Mutational analysis of a nanobody modelled against NADH dehydrogenase 1 alpha subcomplex assembly factor 3

The target was NADH dehydrogenase [ubiquinone] 1 alpha subcomplex assembly factor 3 from Pleomorphomonadaceae, possibly a single domain of it. Its site consisted mainly of loops, bordered by strand and helix residues. All structures were computed, and all binding outcomes were predicted from them rather than measured.

Target sequence: MKLFGPRGRPLERREQHLPEQVPVDAYGNGGFRFGGMSHRGSILILPSGVHGWAAVTPADITADSLALVLDEAAGLDMLLVGTGNDLVPLKRDAADSLREHGVKHEAMSTGAAVRLFNVMLGERRRFAAALLAVD

Starting nanobody (VHH) sequence: QVQLQESGGGLVQAGGSLRLSCAASGRTGNISSMGWFRQAPGKEREFVAAIRFADGELNYADSVKGRFTISRDNAKNTVYLQMNSLKPEDTAVYYCAAIERDPYGRPRVYWGQGTQVTVSS

In silico complex, binder last:
Amino acid sequence: MKLFGPRGRPLERREQHLPEQVPVDAYGNGGFRFGGMSHRGSILILPSGVHGWAAVTPADITADSLALVLDEAAGLDMLLVGTGNDLVPLKRDAADSLREHGVKHEAMSTGAAVRLFNVMLGERRRFAAALLAVD
Amino acid sequence: QVQLQESGGGLVQAGGSLRLSCAASGRTGNISSMGWFRQAPGKEREFVAAIRFADGELNYADSVKGRFTISRDNAKNTVYLQMNSLKPEDTAVYYCAAIERDPYGRPRVYWGQGTQVTVSS
């Protein structure tokens, strides 16, 4: 049981890279580059920084896989969701969990999400991104 | 624009301690966070610890929690990493990083040149 806190144990963060949000400089080949760092696989960009994310496909985007987003949900204007090569709407359980925590979301291709994230970052808005890696 | 100089690395026995320092110079007034990263031979650079200046929030990698402490001297734009209970697995080049925000709030990451820490068994 990995993504919940049984018996009071906190959820563990996956592979933390940076303590703040920074622009995504490149994506593709199954990964991302940002701030002089790189990551193979998907990423979560949260108010607490940039983290690795275990989700691989749109089907992996669930309330459970978004647990770290929900943990930092307070004050978020929006969650950008990069669903891979194409836009795939979030599954109902994920969308409902975000709404229940007061988090608006916008699903789009990963490339579009990266571009929009970088624009919004320059505006100093409080937001997050969940980005599936693409080739 | 921002220059970072690490110091305090060296050779230490397992179970020992070291204190790393990182002095920031140049345009330091807009630094929003500073932190420590490390890179062992053949591995990717990884996060160790950071301090966010606005609220003093501290973050640590799980592998160092309870053993390493990051702290800041505001008067000198300097951060420290106190490393206790060192293990051979902590052997790496340790890099200081700073995130500086421009007047529009856009972040940029600056890196130091690194300082070697070697923990012998």

Residues were numbered sequentially along each chain, without an antibody numbering scheme. The site included the target loop from Gln16 to Pro23, the stretches Gly35 to Ser38 and Pro47 to Gly49, and the region from Asn118 to Arg124. The starting nanobody served as the first running best.

Mutant 1. With S32N, the predicted association with the target deteriorated sharply. The binder's Ser32, in CDR1, had donated a hydrogen bond to target Glu20, whereas the mutant could not be placed with confidence. Asparagine can also donate hydrogen bonds, so the loss suggested that the precise position of the serine hydroxyl mattered.

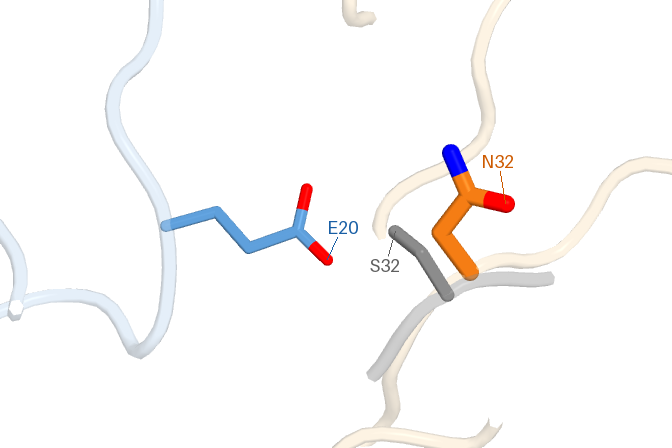
S32N beside target Glu20, with the old side chain in gray, the new one in orange and the target in blue. The close-ups each come from a single predicted structure, whose polar contacts are dashed; the text goes by what most predictions agree on, which may be fewer bonds.

Mutant 2. The computed effect of N59Y and I99W on binding was a large reduction. In the binder, Asn59 of CDR2 had only grazed target Gln16, while Ile99 of CDR3 had rested against target Pro19 and Glu20. No reliable complex emerged. The bulky indole may have crowded the target loop, although the tyrosine could also have contributed.

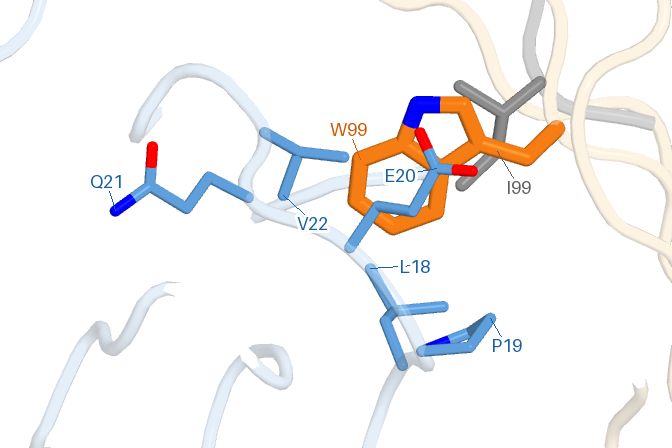
I99W beside the target loop from Leu18 to Val22.

Mutant 3. Relative to the running best, S33G and I99T made the nanobody a far poorer predicted binder. Its Ser33, in CDR1, had lain against target Glu20 and hydrogen-bonded to it through both backbone and side chain. Glycine removed that hydroxyl, and threonine put a smaller, polar group where Ile99 had met the target loop. Either change could have accounted for the absence of a dependable pose.

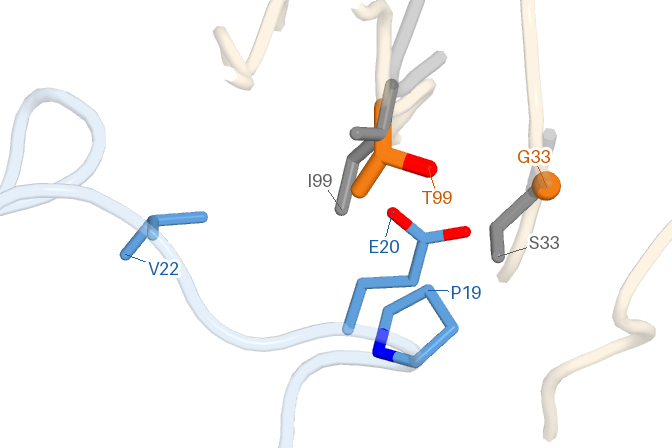
I99T and S33G with target Pro19, Glu20 and Val22.

Mutant 4. With P107V and V109S, the modelled association weakened greatly. In CDR3, Pro107 had nestled against target Val22, Pro23 and Leu121, and Val109 against target Gly35. The mutant's position on the target was uncertain. Removing the rigid ring and exchanging a nonpolar side chain for a hydroxyl plausibly undermined this hydrophobic patch, but the two effects were not separated.

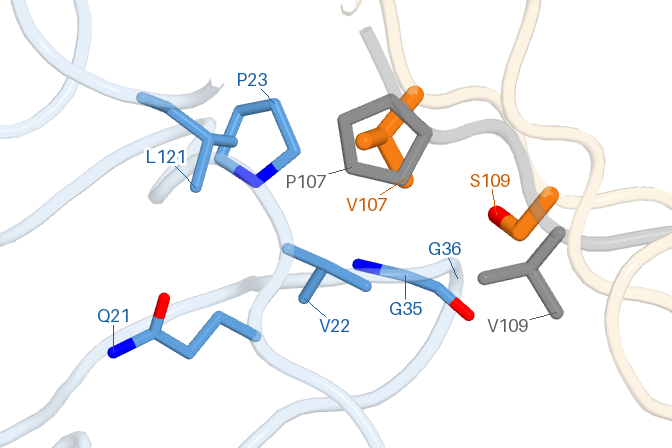
P107V and V109S near target Val22, Pro23, Gly35 and Leu121.

Mutant 5. The effect of I99R, judged against the running best, was a large reduction in predicted binding. The contacts of binder Ile99 with target Pro19 and Glu20 gave way to no credible binding arrangement. Although arginine could in principle pair with Glu20, the position appeared to need compact nonpolar packing more than a complementary charge.

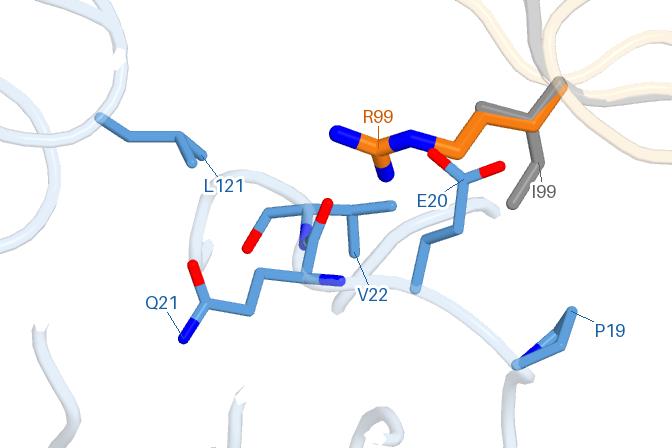
I99R laid onto the earlier design's pose, near target Pro19, Glu20, Val22 and Leu121.

Mutant 6. M34V and E100S made the nanobody a better predicted binder. Neither position 34 in CDR1 nor position 100 in CDR3 touched the target consistently, before or after, so the contacts did not explain the gain. Both adjoined interface residues and may have influenced loop shape. The pair was carried forward in the new running best.

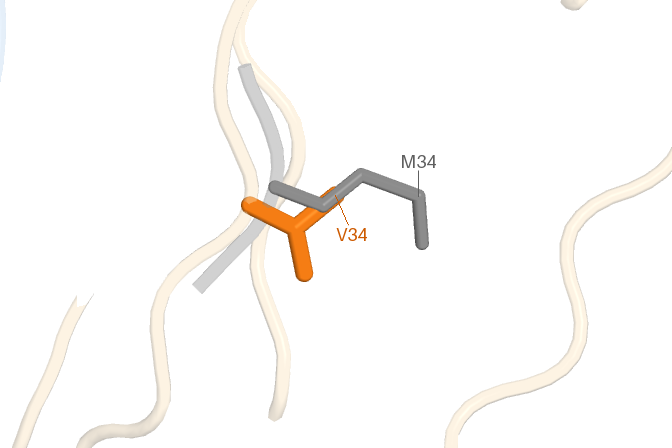
M34V, with no target residue close enough to be drawn.

Mutant 7. With S32T and P107L, the computed association deteriorated severely. In the running best, Ser32 had bonded to target Glu20 and Pro107 had leaned on target Leu121; the mutant yielded no trustworthy pose. Threonine retained a hydroxyl and leucine remained nonpolar, suggesting that shape mattered beyond chemical class at one or both positions.

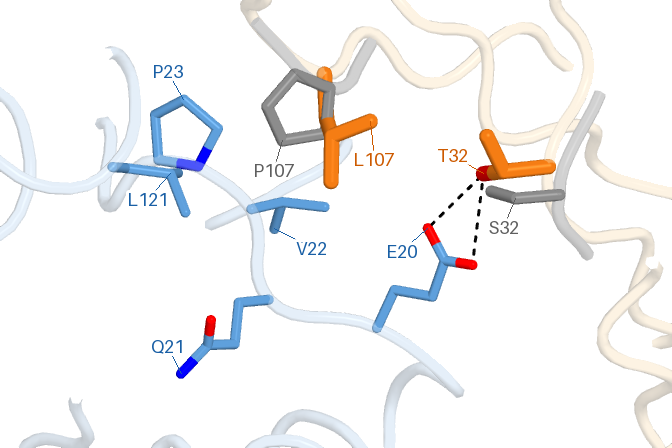
P107L and S32T with target Glu20, Val22, Pro23 and Leu121.

Mutant 8. The predicted effect of R101D on binding was a large reduction. The binder's Arg101, in CDR3, had lain against target Arg124 despite their shared positive charge. Aspartate might have relieved that repulsion, yet the complex could no longer be modelled reliably. The long arginine side chain may have supplied useful packing, and an acid may have been unwelcome near target Glu20.

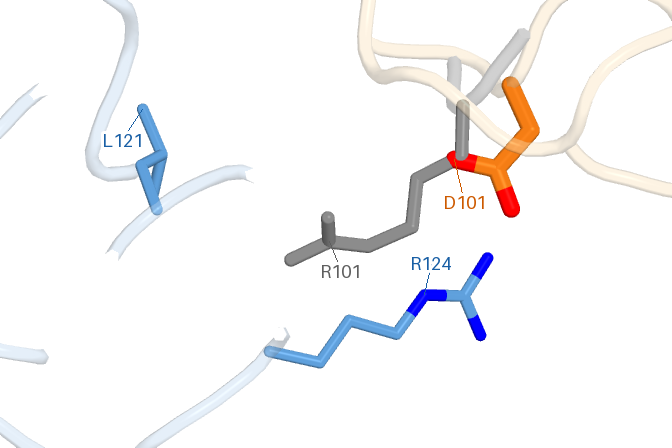
R101D laid onto the earlier design's pose, near target Leu121 and Arg124.

Mutant 9. Relative to the running best, S32E and R101W produced a much poorer predicted binder. They replaced the serine that bonded to target Glu20 with an acid, and the arginine beside target Arg124 with a rigid aromatic group. No convincing pose was found, so new contacts could not be assigned.

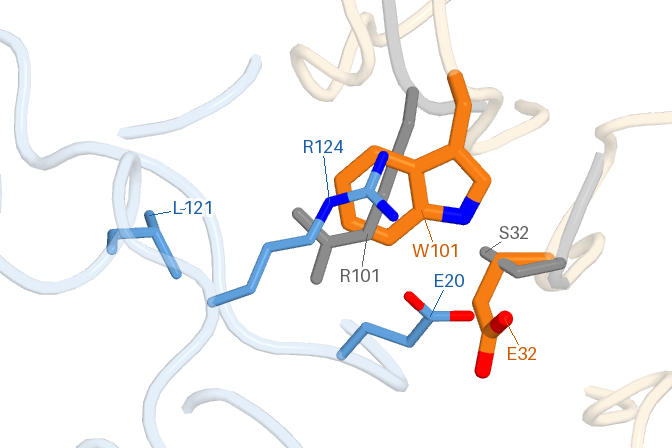
R101W and S32E laid onto the earlier design's pose, near target Glu20, Leu121 and Arg124.

Mutant 10. With S32E alone, the predicted association deteriorated. The hydrogen bond to target Glu20 was replaced by a close approach of like charges. Binder Arg52 gained a salt bridge to Glu20 and binder Ile99 reached target Val22, without making up the loss. Since neutral asparagine had also fared badly, the missing serine bond was a likelier common cause than repulsion. The milder decline than in mutant 9 implied that R101W had added harm there.

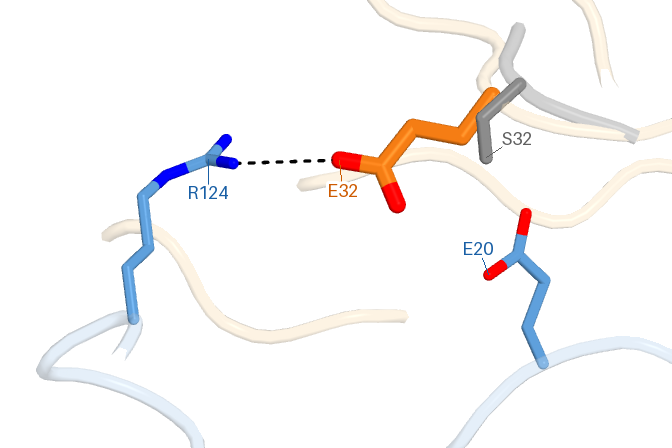
S32E with target Glu20 and Arg124.

Mutant 11. The computed effect of D55S on binding was an improvement. Neither aspartate nor serine at this CDR2 position made lasting contact with the target. Removing a negative charge may have eased the approach to target Glu20, but no contact supported that explanation. D55S joined M34V and E100S in the running best.

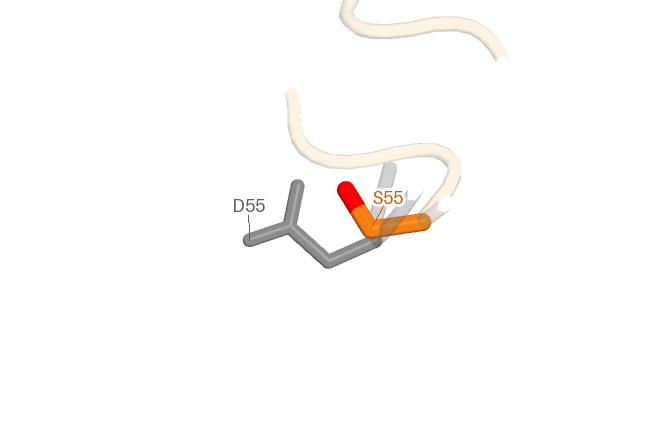
D55S, with no target residue near enough to be shown.

Mutant 12. N30G and L58I left the nanobody a roughly equivalent predicted binder. These positions, in CDR1 and CDR2, stayed clear of the target with either residue. A new hydrogen bond from framework Glu44 to target Ser38 brought no evident benefit, and the mutations were not retained.

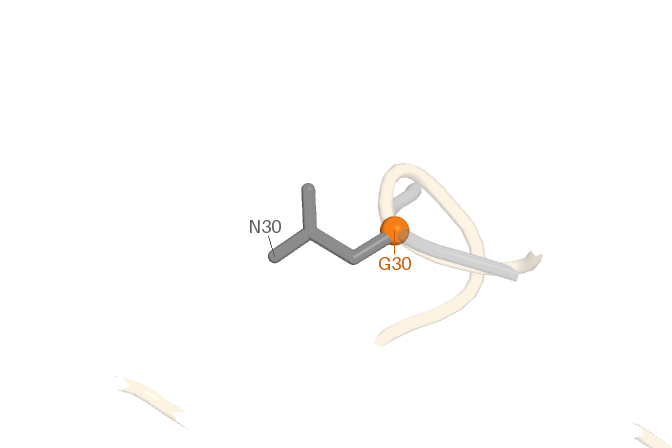
N30G, with no target residue within drawing range.

Mutant 13. With A54I and P103E, the modelled association seemed to hold. Neither position 54 in CDR2 nor position 103 in CDR3 engaged the target steadily, which probably explained why the added bulk and charge were tolerated. The running best was unchanged.

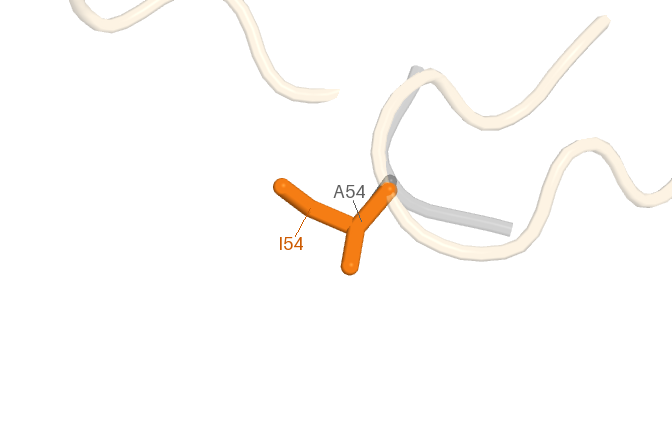
A54I, with no target residue close enough to appear.

Mutant 14. The effect of G29F and I99V was a reduction in predicted binding. Position 29 in CDR1 remained out of regular contact. Val99, one carbon shorter than isoleucine, kept its contact with target Glu20 but lost Pro19, and framework Arg45 parted from target Met37. This was consistent with a close fit for isoleucine, although G29F may also have altered CDR1.

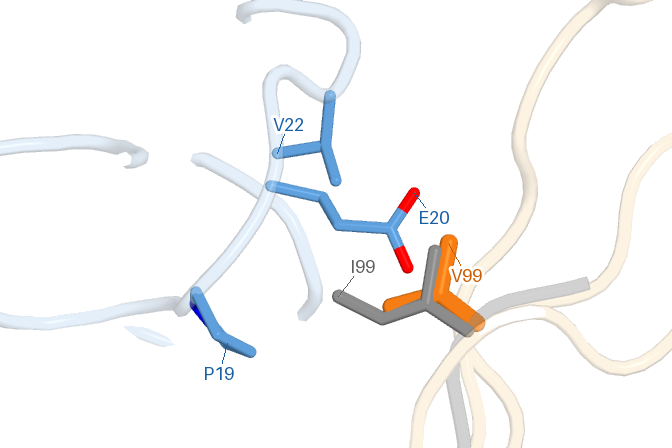
I99V with target Pro19, Glu20 and Val22.

Mutant 15. Relative to the running best, D102N gave a poorer predicted binder. Asp102 in CDR3 had made no steady contact, and asparagine merely brushed target Arg124. Binder Arg101 stopped packing against Arg124 and formed a salt bridge with target Glu20, while binder Arg106 gained contact with target Pro23 and a hydrogen bond to the backbone of target Asn118. The aspartate may therefore have held CDR3 in a more favorable arrangement.

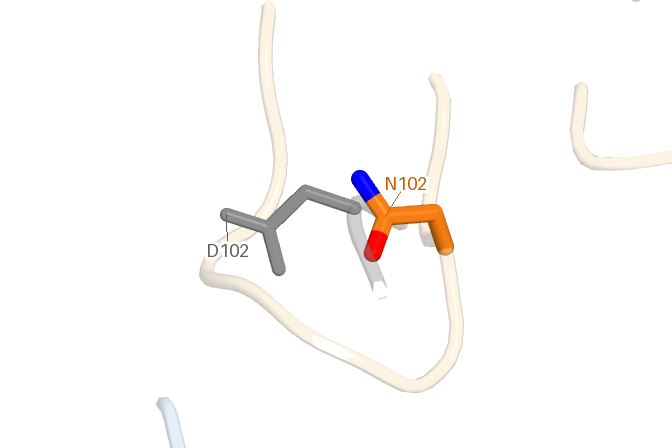
D102N, with no target residue sufficiently close to be drawn.

Mutant 16. With S33H and A50S, the predicted association deteriorated greatly. His33 touched target Pro19 and Glu20 and still hydrogen-bonded to Glu20, but the backbone bond made by Ser33 was gone. Ser50 in CDR2 met Pro19 as alanine had. Binder Arg52 also lost its hydrogen bonds to the backbone of target Pro19 and Pro47. The larger histidine may have displaced the target loop, though the polar Ser50 could not be excluded as a cause.

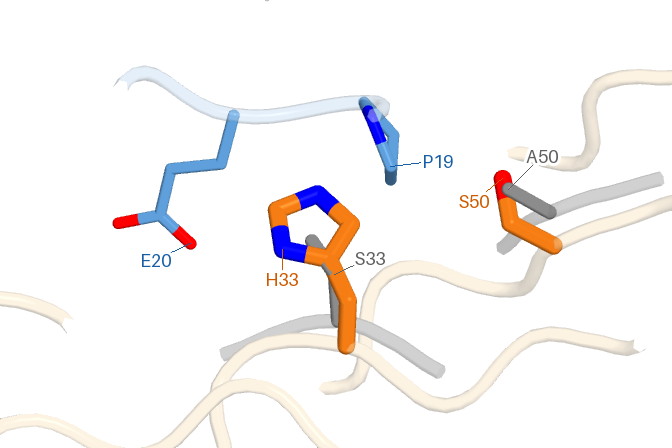
S33H and A50S with target Pro19 and Glu20.

Mutant 17. The computed effect of P107A on binding was a reduction. Binder Pro107 had contacted target Val22 and Leu121, whereas alanine reached only Val22. Binder Arg101 left target Arg124 for a salt bridge with target Glu20 and a hydrogen bond to the backbone of target Gln21, and binder Arg45 lost target Met37. Proline probably both filled this surface and constrained CDR3, in keeping with the declines of the pairs containing valine or leucine here.

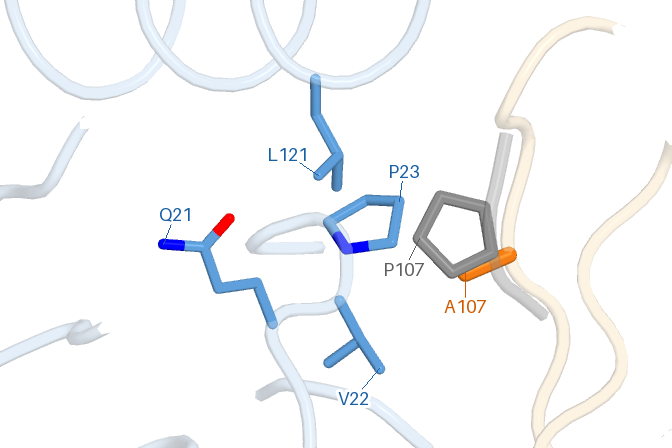
P107A with target Gln21, Val22, Pro23 and Leu121.

The best design overall was mutant 11, carrying M34V, D55S and E100S. It was predicted to bind far better than the starting nanobody, with moderate confidence in the modelled interface.

Final sequence: QVQLQESGGGLVQAGGSLRLSCAASGRTGNISSVGWFRQAPGKEREFVAAIRFASGELNYADSVKGRFTISRDNAKNTVYLQMNSLKPEDTAVYYCAAISRDPYGRPRVYWGQGTQVTVSS

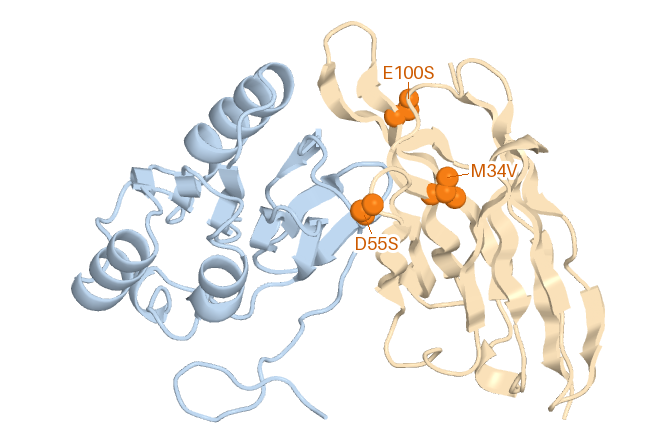
The final complex, with the target in pale blue, the binder in pale orange and side chains that differ from the start as orange spheres.

The predictions favored a binder that held target Glu20 with the small hydroxyl side chains of Ser32 and Ser33, and met target Pro19 with nonpolar Ala50 and Ile99. They also favored the ring of binder Pro107 against target Val22 and Leu121, and a long Arg101 beside target Arg124, with Asp102 next to it in CDR3. In the final model, binder Arg52 bonded to the backbone of target Pro19 and Pro47, and binder Val109 covered target Val22 and Gly35. Framework Phe37, Arg45, Phe47 and Trp111 together supplied broad packing surfaces for target Gln16, Leu18 and Met37, although they were never varied.

The predictions disfavored changes of size or charge at the tested contact positions, and new salt bridges to target Glu20 did not compensate for disturbed contacts. The modelled gains came from smaller, uncharged side chains at nearby positions that made no steady contact with the target.